This site on the HTH rpiR-type domain-containing protein from Chloroflexota posed a problem of mixed chemistry. Its largely helical surface set aromatic and aliphatic side chains among arginines, lysines and polar groups, so a binder had to cover nonpolar surface without leaving charges buried and unpaired. Every structure and binding outcome described here was computed, not measured.

The target sequence: MFLGDPSLTLPASSQAHAESRRPKEVSMFKERIAQHYARLGRNQKRIADFLTQEYREAAFMNGSAVSQRLDVDPATVTRLAQRLGYAGYPELLREIQELVKQELKAAYG

The starting design, a 67-residue minibinder: DDDDDDDDDEDREEALKLWRRDQQNDEELKRLGREFKTFEKLRKRAGPSPETRAIARALIERIDEHL

Predicted starting complex, target first:
């Protein structure tokens, strides 16, 4: 018997589990975030959580808007993107925008 | 320790330079964001309608312009 909820169950797992069944090909930024998450710093984790959970809002926010929304240093936003393998936040943002565009096309297109 | 000192490269200025370069489409991006929010409210209220479909198509084209 596992001790407590955090370590034992997948059904009650609290990590965005409700939405984790997406295909691997279309949301690369979510995959990269998942891969690097344990090694992200505290504020980088806050940014990463926002980008994955509120990606429809984030798709229209430059680095300044993200830094203001989360009260983090703008440099941290850029460094997170670089940590994930992007040249900077604009490249990461383009991937988020592509996801939103694809969702719009699938739903309304 | 609030700003992720573990990952902090000493070249914070380089990161800020890239961040400043990112600012060039801020007003258009903000406008798109407001339009997207309005669209989402309409979609939730009215569902798929000629209006929401037309707005979605316009948003797709505007996002393509910014990519």
């Amino acid at each position: 018997m596992f001790l407590g909820d955090p370590s034992l169950t997948l059904p009650a797992s609290s990590q965005a589990h409700a939405e984790s069944r997406r295909p691997k090909e279309v949301s690369m930024f979510k995959e990269r975030i998942a891969q690097h998450y344990a090694r992200l710093g505290r504020n980088q984790k806050r940014i990463a959580d926002f980008l994955t959970q509120e990606y429809r809002e984030a798709a229209f926010m430059n680095g300044s808007a993200v830094s203001q929304r989360l009260d983090v240093d703008p440099a941290t936003v850029t460094r997170l993107a670089q940590r994930l393998g992007y040249a900077g936040y604009p490249e990461l943002l383009r991937e988020i925008q592509e996801l939103v565009k694809q969702e719009l096309k699938a739903a309304y297109g | 320790d609030d700003d992720d000192d573990d990952d902090d490269d000493e070249d914070r200025e380089e990161a800020l330079k890239l961040w400043r370069r990112d600012q060039q489409n801020d007003e258009e991006l903000k406008r798109l964001g407001r339009e997207f929010k309005t669209f989402e409210k309409l979609r939730k209220r009215a569902g798929p309608s000629p209006e929401t479909r037309a707005i979605a198509r316009a948003l797709i084209e505007r996002i393509d312009e910014h990519l």

The binder had an acidic first helix followed by three more helices. All substitutions were in the binder, and each design was built on and compared with the best so far, called the working design. Only an improvement replaced it.

## Design 1

Leu18Arg + Phe39Met was a predicted step back from the starting design. Leu18 had rested against target Thr78, whereas arginine found no steady partner. Met39 kept the phenylalanine's contacts with target Leu104 and Tyr108. The binder shifted, and its Arg12 lost a salt bridge to target Asp73, suggesting that the trouble lay along helix 2.

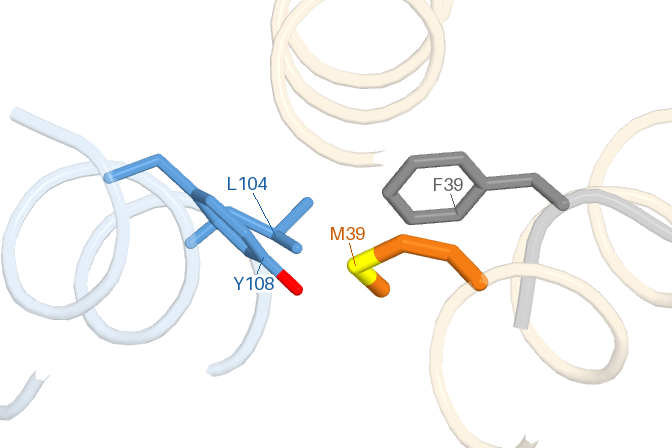
Phe39Met beside target Leu104 and Tyr108, with the old side chain gray, the new one orange and target residues blue. These views use one predicted model apiece and draw its polar contacts as dashes; the text follows the consensus of the predictions, so the two can differ.

## Design 2

Under Ala15Asn + Trp19Thr, predicted binding was about the same. Ala15 had lain against target Ala75, Thr78 and Arg79, and Trp19 against target Gly63, Ser64 and Pro74. Neither polar replacement made steady contact. The binder moved, and its Leu67 gained a backbone hydrogen bond to target Arg94, which perhaps offset the losses.

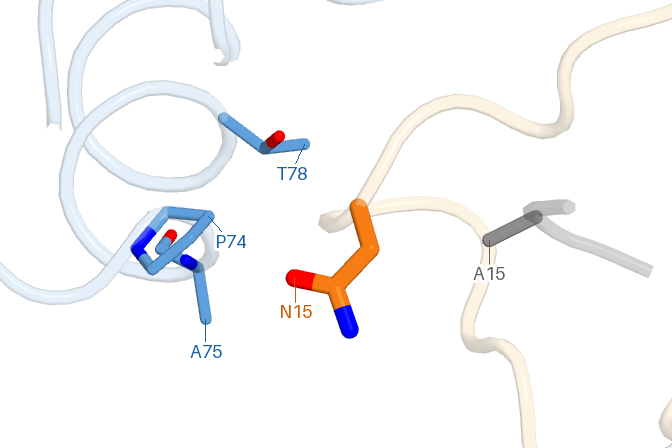
Ala15Asn near target Pro74, Ala75 and Thr78, with the old binder overlaid on the new pose.

## Design 3

Asp9Pro + Asp26Gln produced modelled binding equivalent to the working design's. Position 9 had no steady target contact either way. In helix 3, Gln26 kept the aspartate's hydrogen bond to target Asn62 and added packing, so this bond evidently needed no negative charge.

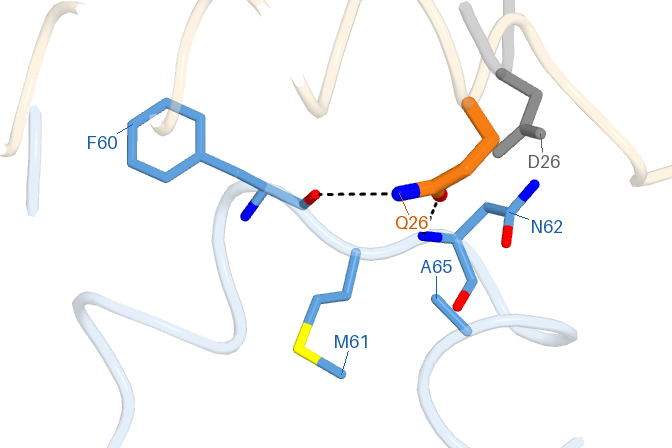
Asp26Gln beside target Phe60, Met61, Asn62 and Ala65.

## Design 4

What Gln23Ser + Ala56Phe did was reduce predicted binding. Loop position 23 only grazed the target in either form. In helix 4, Ala56 had touched target Tyr108, and phenylalanine also reached target Leu104 and Lys105. However, binder Phe39 lost target Leu104, and binder Arg43 lost its hydrogen bond to target Tyr108. The added ring may have crowded its neighbors.

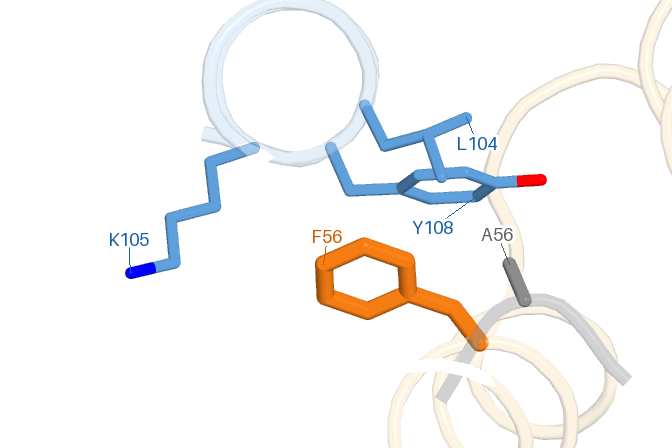
Ala56Phe against target Leu104, Lys105 and Tyr108.

## Design 5

The Asp3Glu + Trp19Phe variant was predicted to be a stronger binder, and became the working design. Position 3 still had no steady contact, while Phe19 covered the same target Gly63, Ser64 and Pro74 as tryptophan had. A smaller ring may have suited this patch of small residues, but the contacts did not explain the gain, and neither substitution was tested alone.

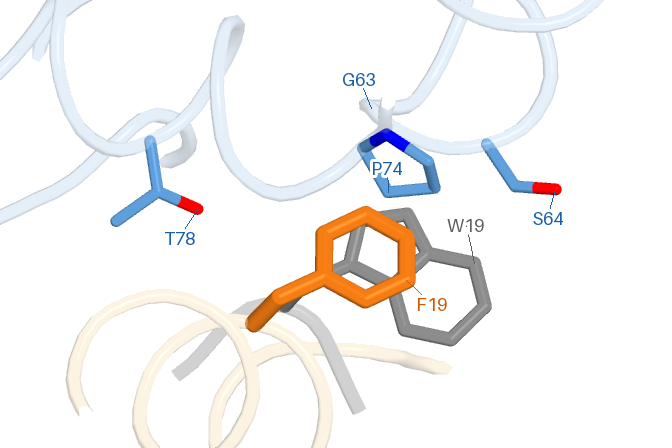
Trp19Phe beside target Gly63, Ser64, Pro74 and Thr78.

## Design 6

With Phe36Tyr + Phe39Ile, computed binding increased, and both substitutions were carried forward. Tyr36 preserved the ring's packing on target Arg56, Phe60, Val100 and Leu104. Position 39 moved from target Leu104 to target Tyr108, adding a hydrogen bond through the backbone. Binder Glu40 gave up a salt bridge with target Arg56 to pack against and hydrogen-bond with that same tyrosine. Together, the substitutions seemed to let helix 3 settle around it.

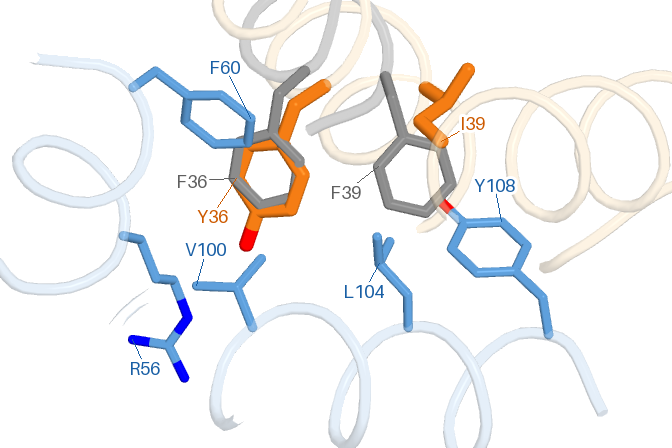
Phe36Tyr + Phe39Ile among target Arg56, Phe60, Val100, Leu104 and Tyr108.

## Design 7

Leu29Ile + Pro48Ala was a regression in the predictions. Leu29 had spanned target Phe60, Met61 and Asn62, but isoleucine, which branches nearer the backbone, missed the asparagine. Ala48 still touched target Tyr108, although binder Ile39 lost its hydrogen bond there. Either an altered fit or a more flexible loop could have been responsible.

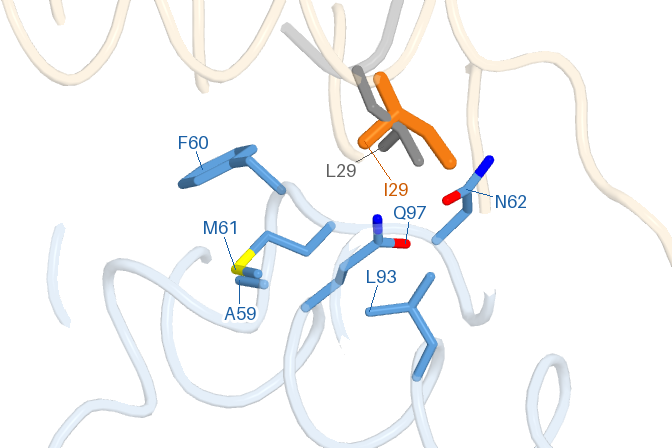
Leu29Ile near target Phe60, Met61 and Asn62.

## Design 8

Under Phe19Tyr + Thr52Val, binding was predicted to be worse. Tyr19 kept the ring's contacts with target Gly63, Ser64 and Pro74, and Val52, like threonine, touched target Tyr108. The differences lay elsewhere: binder Ile39 lost its hydrogen bond to that tyrosine, and binder Arg12 approached the like charge of target Arg79. Neither substitution could be singled out.

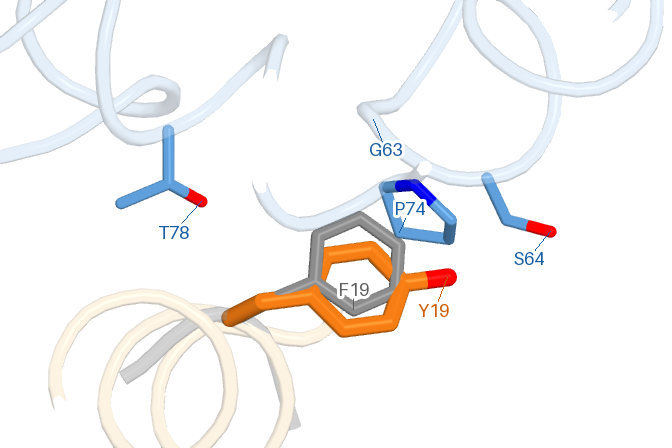
Phe19Tyr beside target Gly63, Ser64, Pro74 and Thr78.

## Design 9

Arg53Met + Ala56Leu produced far looser modelled binding than the working design. Methionine still packed on target Tyr108 but could not reproduce the arginine's hydrogen bond to its backbone. Leu56 left that tyrosine for target Leu104, and binder Ile39 and Glu40 lost their hydrogen bonds to it. As in design 4, bulk at position 56 may have disturbed the surrounding fit.

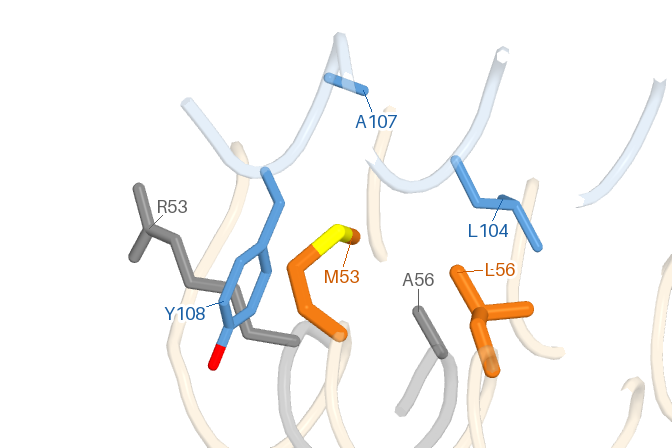
Arg53Met + Ala56Leu around target Leu104, Ala107 and Tyr108.

## Design 10

Asp2Glu + Asp6Glu left predicted binding essentially as it was. In helix 1, Asp2 had brushed target Gly41 and Arg42, and Asp6 had brushed target Arg79. Neither glutamate made steady contact, so these glancing encounters probably contributed little.

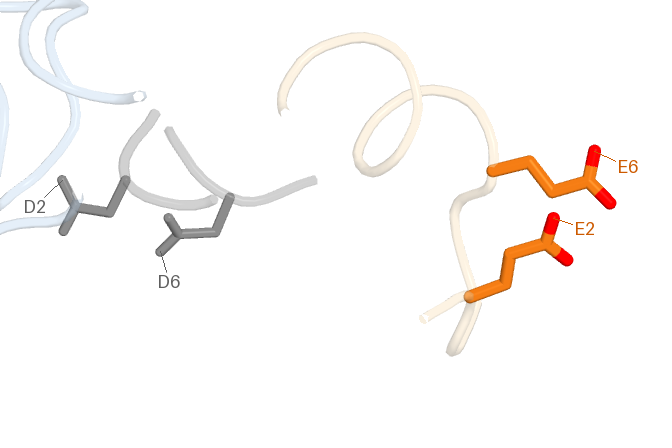
Asp2Glu + Asp6Glu, with the old binder overlaid on the new pose and no target residue near enough to draw.

## Design 11

The Asp11Ser + Asp26Gln variant was expected to bind about as well as the working design. Serine gave up the aspartate's salt bridge with target Arg79. Gln26 retained packing on target Asn62 and added hydrogen bonds to the backbone of target Phe60 and Asn62. The effects may have cancelled, or both may have been small.

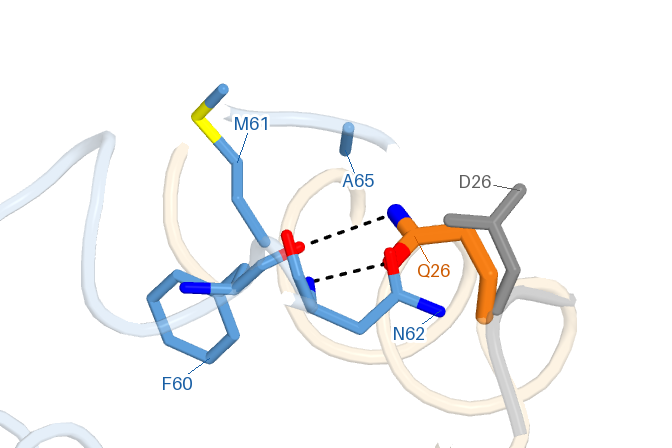
Asp26Gln beside target Phe60, Met61, Asn62 and Ala65.

## Design 12

For Asp2Glu + Asp26Gln, the calculation gave no real change in binding. Glu2 again lacked a steady partner, and Gln26 simply packed on target Asn62 as aspartate had. The backbone hydrogen bonds of design 11 did not recur, so they were not a dependable feature of the glutamine.

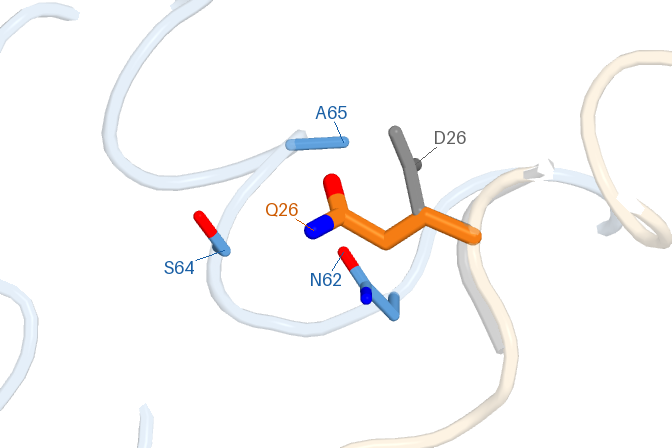
Asp26Gln near target Asn62, Ser64 and Ala65.

## Design 13

Asp2Glu + Ile60Thr was predicted to be level with the working design. Glu2 made no steady contact. In helix 4, Ile60 had packed on target Lys101, Leu104 and Lys105, and the smaller threonine kept only the first. Lysine-flanked surfaces are often partly wet, which might explain the tolerance for a polar side chain.

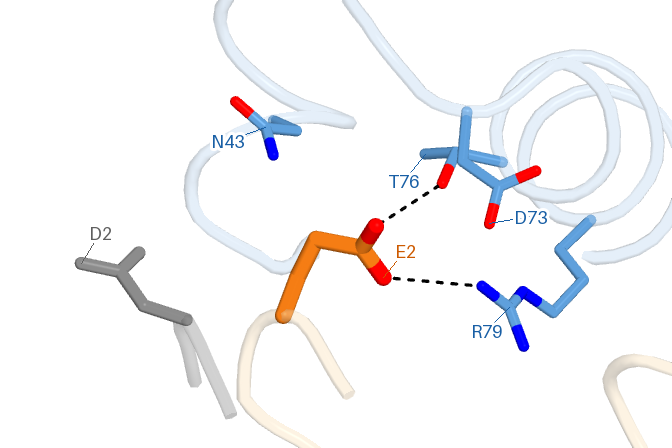
Asp2Glu with target Asn43, Asp73, Thr76 and Arg79, and the old binder overlaid on the new pose.

## Design 14

Under Asp2Glu + Leu18Ile, computed binding was largely unaffected. Glu2 remained unengaged, and isoleucine took over the leucine's packing on target Thr78. Unlike the arginine of design 1, it offered a similar nonpolar surface, which was apparently enough.

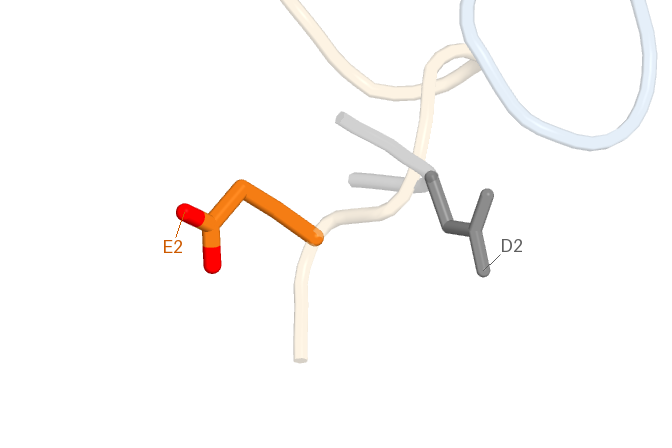
Asp2Glu, with the old binder overlaid on the new pose and no target residue within drawing range.

## Design 15

Ala15Gly + Glu40Lys produced much weaker predicted binding. Without the alanine's methyl group, position 15 only skimmed target Ala75 and Thr78. Lys40 lost the glutamate's packing and hydrogen bond with target Tyr108 and placed a positive charge near target Arg56. Because design 2 had tolerated losing the contacts at position 15, the charge reversal was the likelier cause, though glycine can also destabilize a helix.

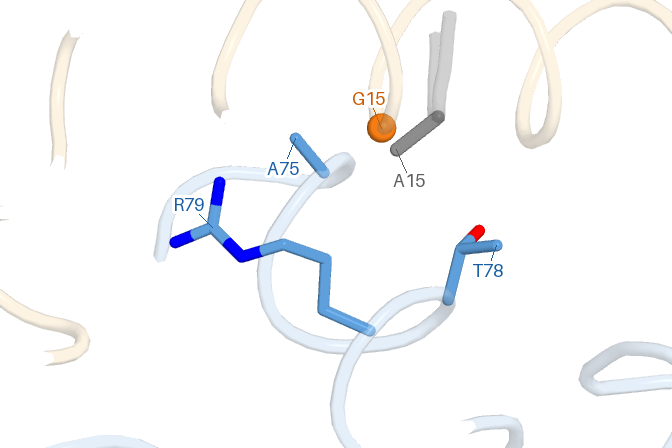
Ala15Gly against target Ala75, Thr78 and Arg79.

## Design 16

Asp2Ala + Gly33Ser left modelled binding about where it stood. Ala2 merely grazed target Leu40 and Gly41, so little seemed to depend on an acid there. In helix 3, Ser33 turned the glycine's faint contact with target Phe60 into packing, without evident benefit.

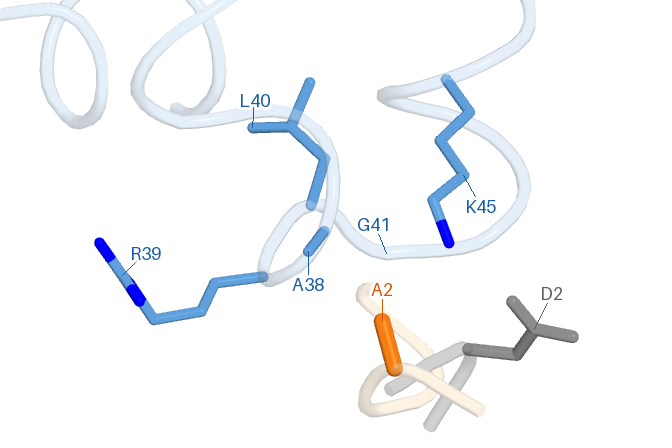
Asp2Ala near target Arg39, Leu40 and Gly41, with the old binder overlaid on the new pose.

## Design 17

The Asp4Ile + Leu59Arg variant was predicted to be a far weaker binder. Ile4 could not keep the aspartate's salt bridge to target Arg83. In helix 4, Leu59 had packed on target Leu104, whereas arginine found no steady contact. Binder Ile39 and Glu40 lost their hydrogen bonds to target Tyr108, suggesting that a charge at this nonpolar spot had unsettled the region. A new salt bridge from binder Asp64 to target Lys105 did not compensate.

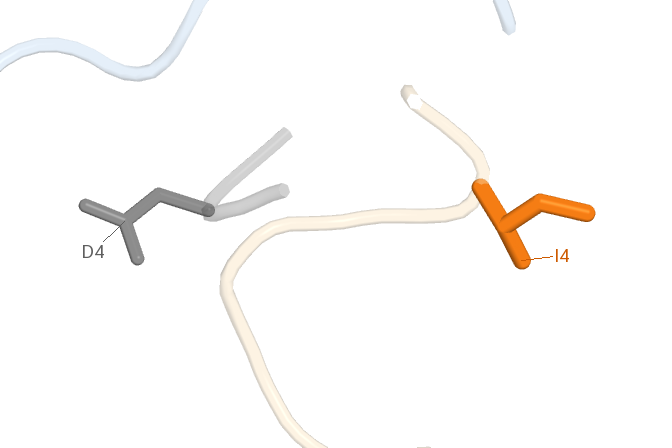
Asp4Ile, with the old binder overlaid on the new pose and no target residue close enough to show.

## Design 18

With Leu29Phe + Ile39Lys, computed binding fell sharply. Phe29 touched target Phe60 but lost the leucine's contacts with target Met61 and Asn62. Lys39 kept neither the packing nor the backbone hydrogen bond to target Tyr108. A poorly fitting ring and a charge in place of a hydrophobic side chain plausibly weakened both ends of helix 3.

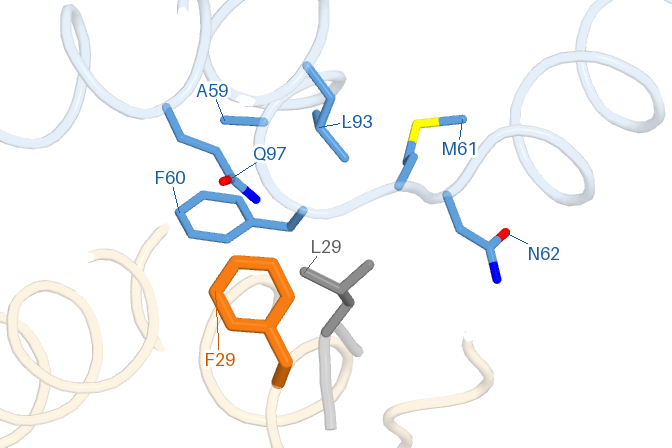
Leu29Phe near target Phe60, Met61 and Asn62.

## Design 19

Gln24Met + Leu32Gln was a predicted setback. In the loop, Met24 kept contact with target Pro90 and reached target Leu93, but lost the backbone hydrogen bond to target Asn62. Gln32 stayed against target Phe60 and added a hydrogen bond to target Gln97. That bond may not have repaid the cost of putting an amide against an aromatic ring, and binder Ile39 and Glu40 again lost their hydrogen bonds to target Tyr108.

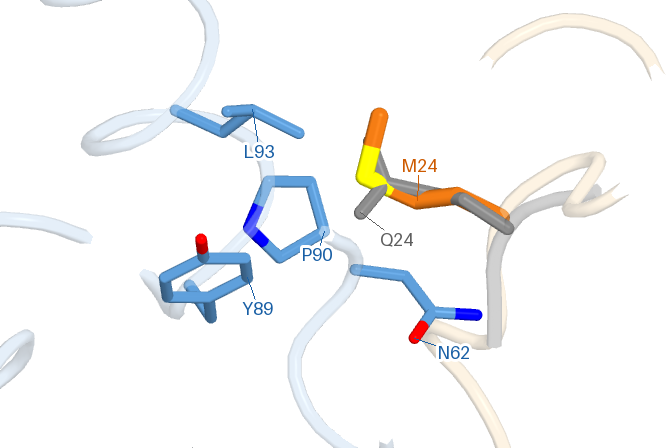
Gln24Met beside target Asn62, Tyr89, Pro90 and Leu93.

## What the predictions favored

The best overall was design 6, carrying Asp3Glu + Trp19Phe + Phe36Tyr + Phe39Ile. It was predicted to bind far better than the starting design, with a confidently modelled interface.

Its sequence: DDEDDDDDDEDREEALKLFRRDQQNDEELKRLGREYKTIEKLRKRAGPSPETRAIARALIERIDEHL

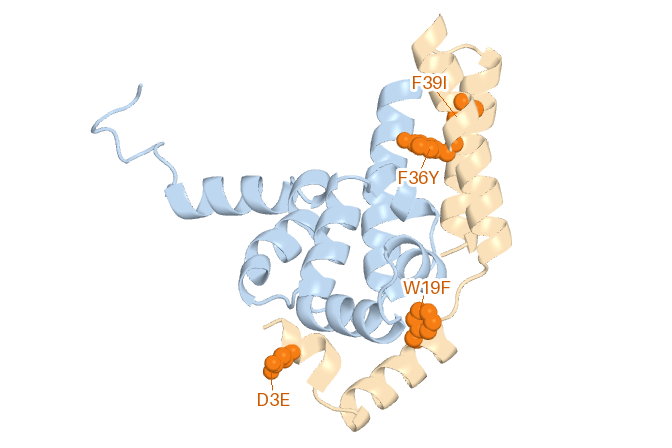
The final complex, with the target pale blue, the binder pale orange and side chains that differ from the start as orange spheres.

The predictions favored a close fit around target Tyr108, provided by binder Ile39, Glu40, Arg43, Pro48, Thr52, Arg53 and Ala56. The preferred arrangement had a branched hydrophobe at 39, an acid at 40, a hydrogen-bond donor at 53 and a small side chain at 56. Alongside it, target Phe60 and Leu104 were best covered by an aromatic ring at binder position 36 and leucines at 29, 32 and 59. Helix 2 did best with phenylalanine at 19 against target Pro74 and an aliphatic residue at 18 against target Thr78. Binder positions 2, 6, 9, 11, 26, 33 and 60 tolerated the changes tried.

Because substitutions came in pairs, these preferences remained inferences. The predictions argued against positive charge at binder positions 18, 39, 40 and 59, extra bulk at 56, reshaping the leucine at 29, and new contacts gained at the expense of the hydrogen bonds to target Tyr108.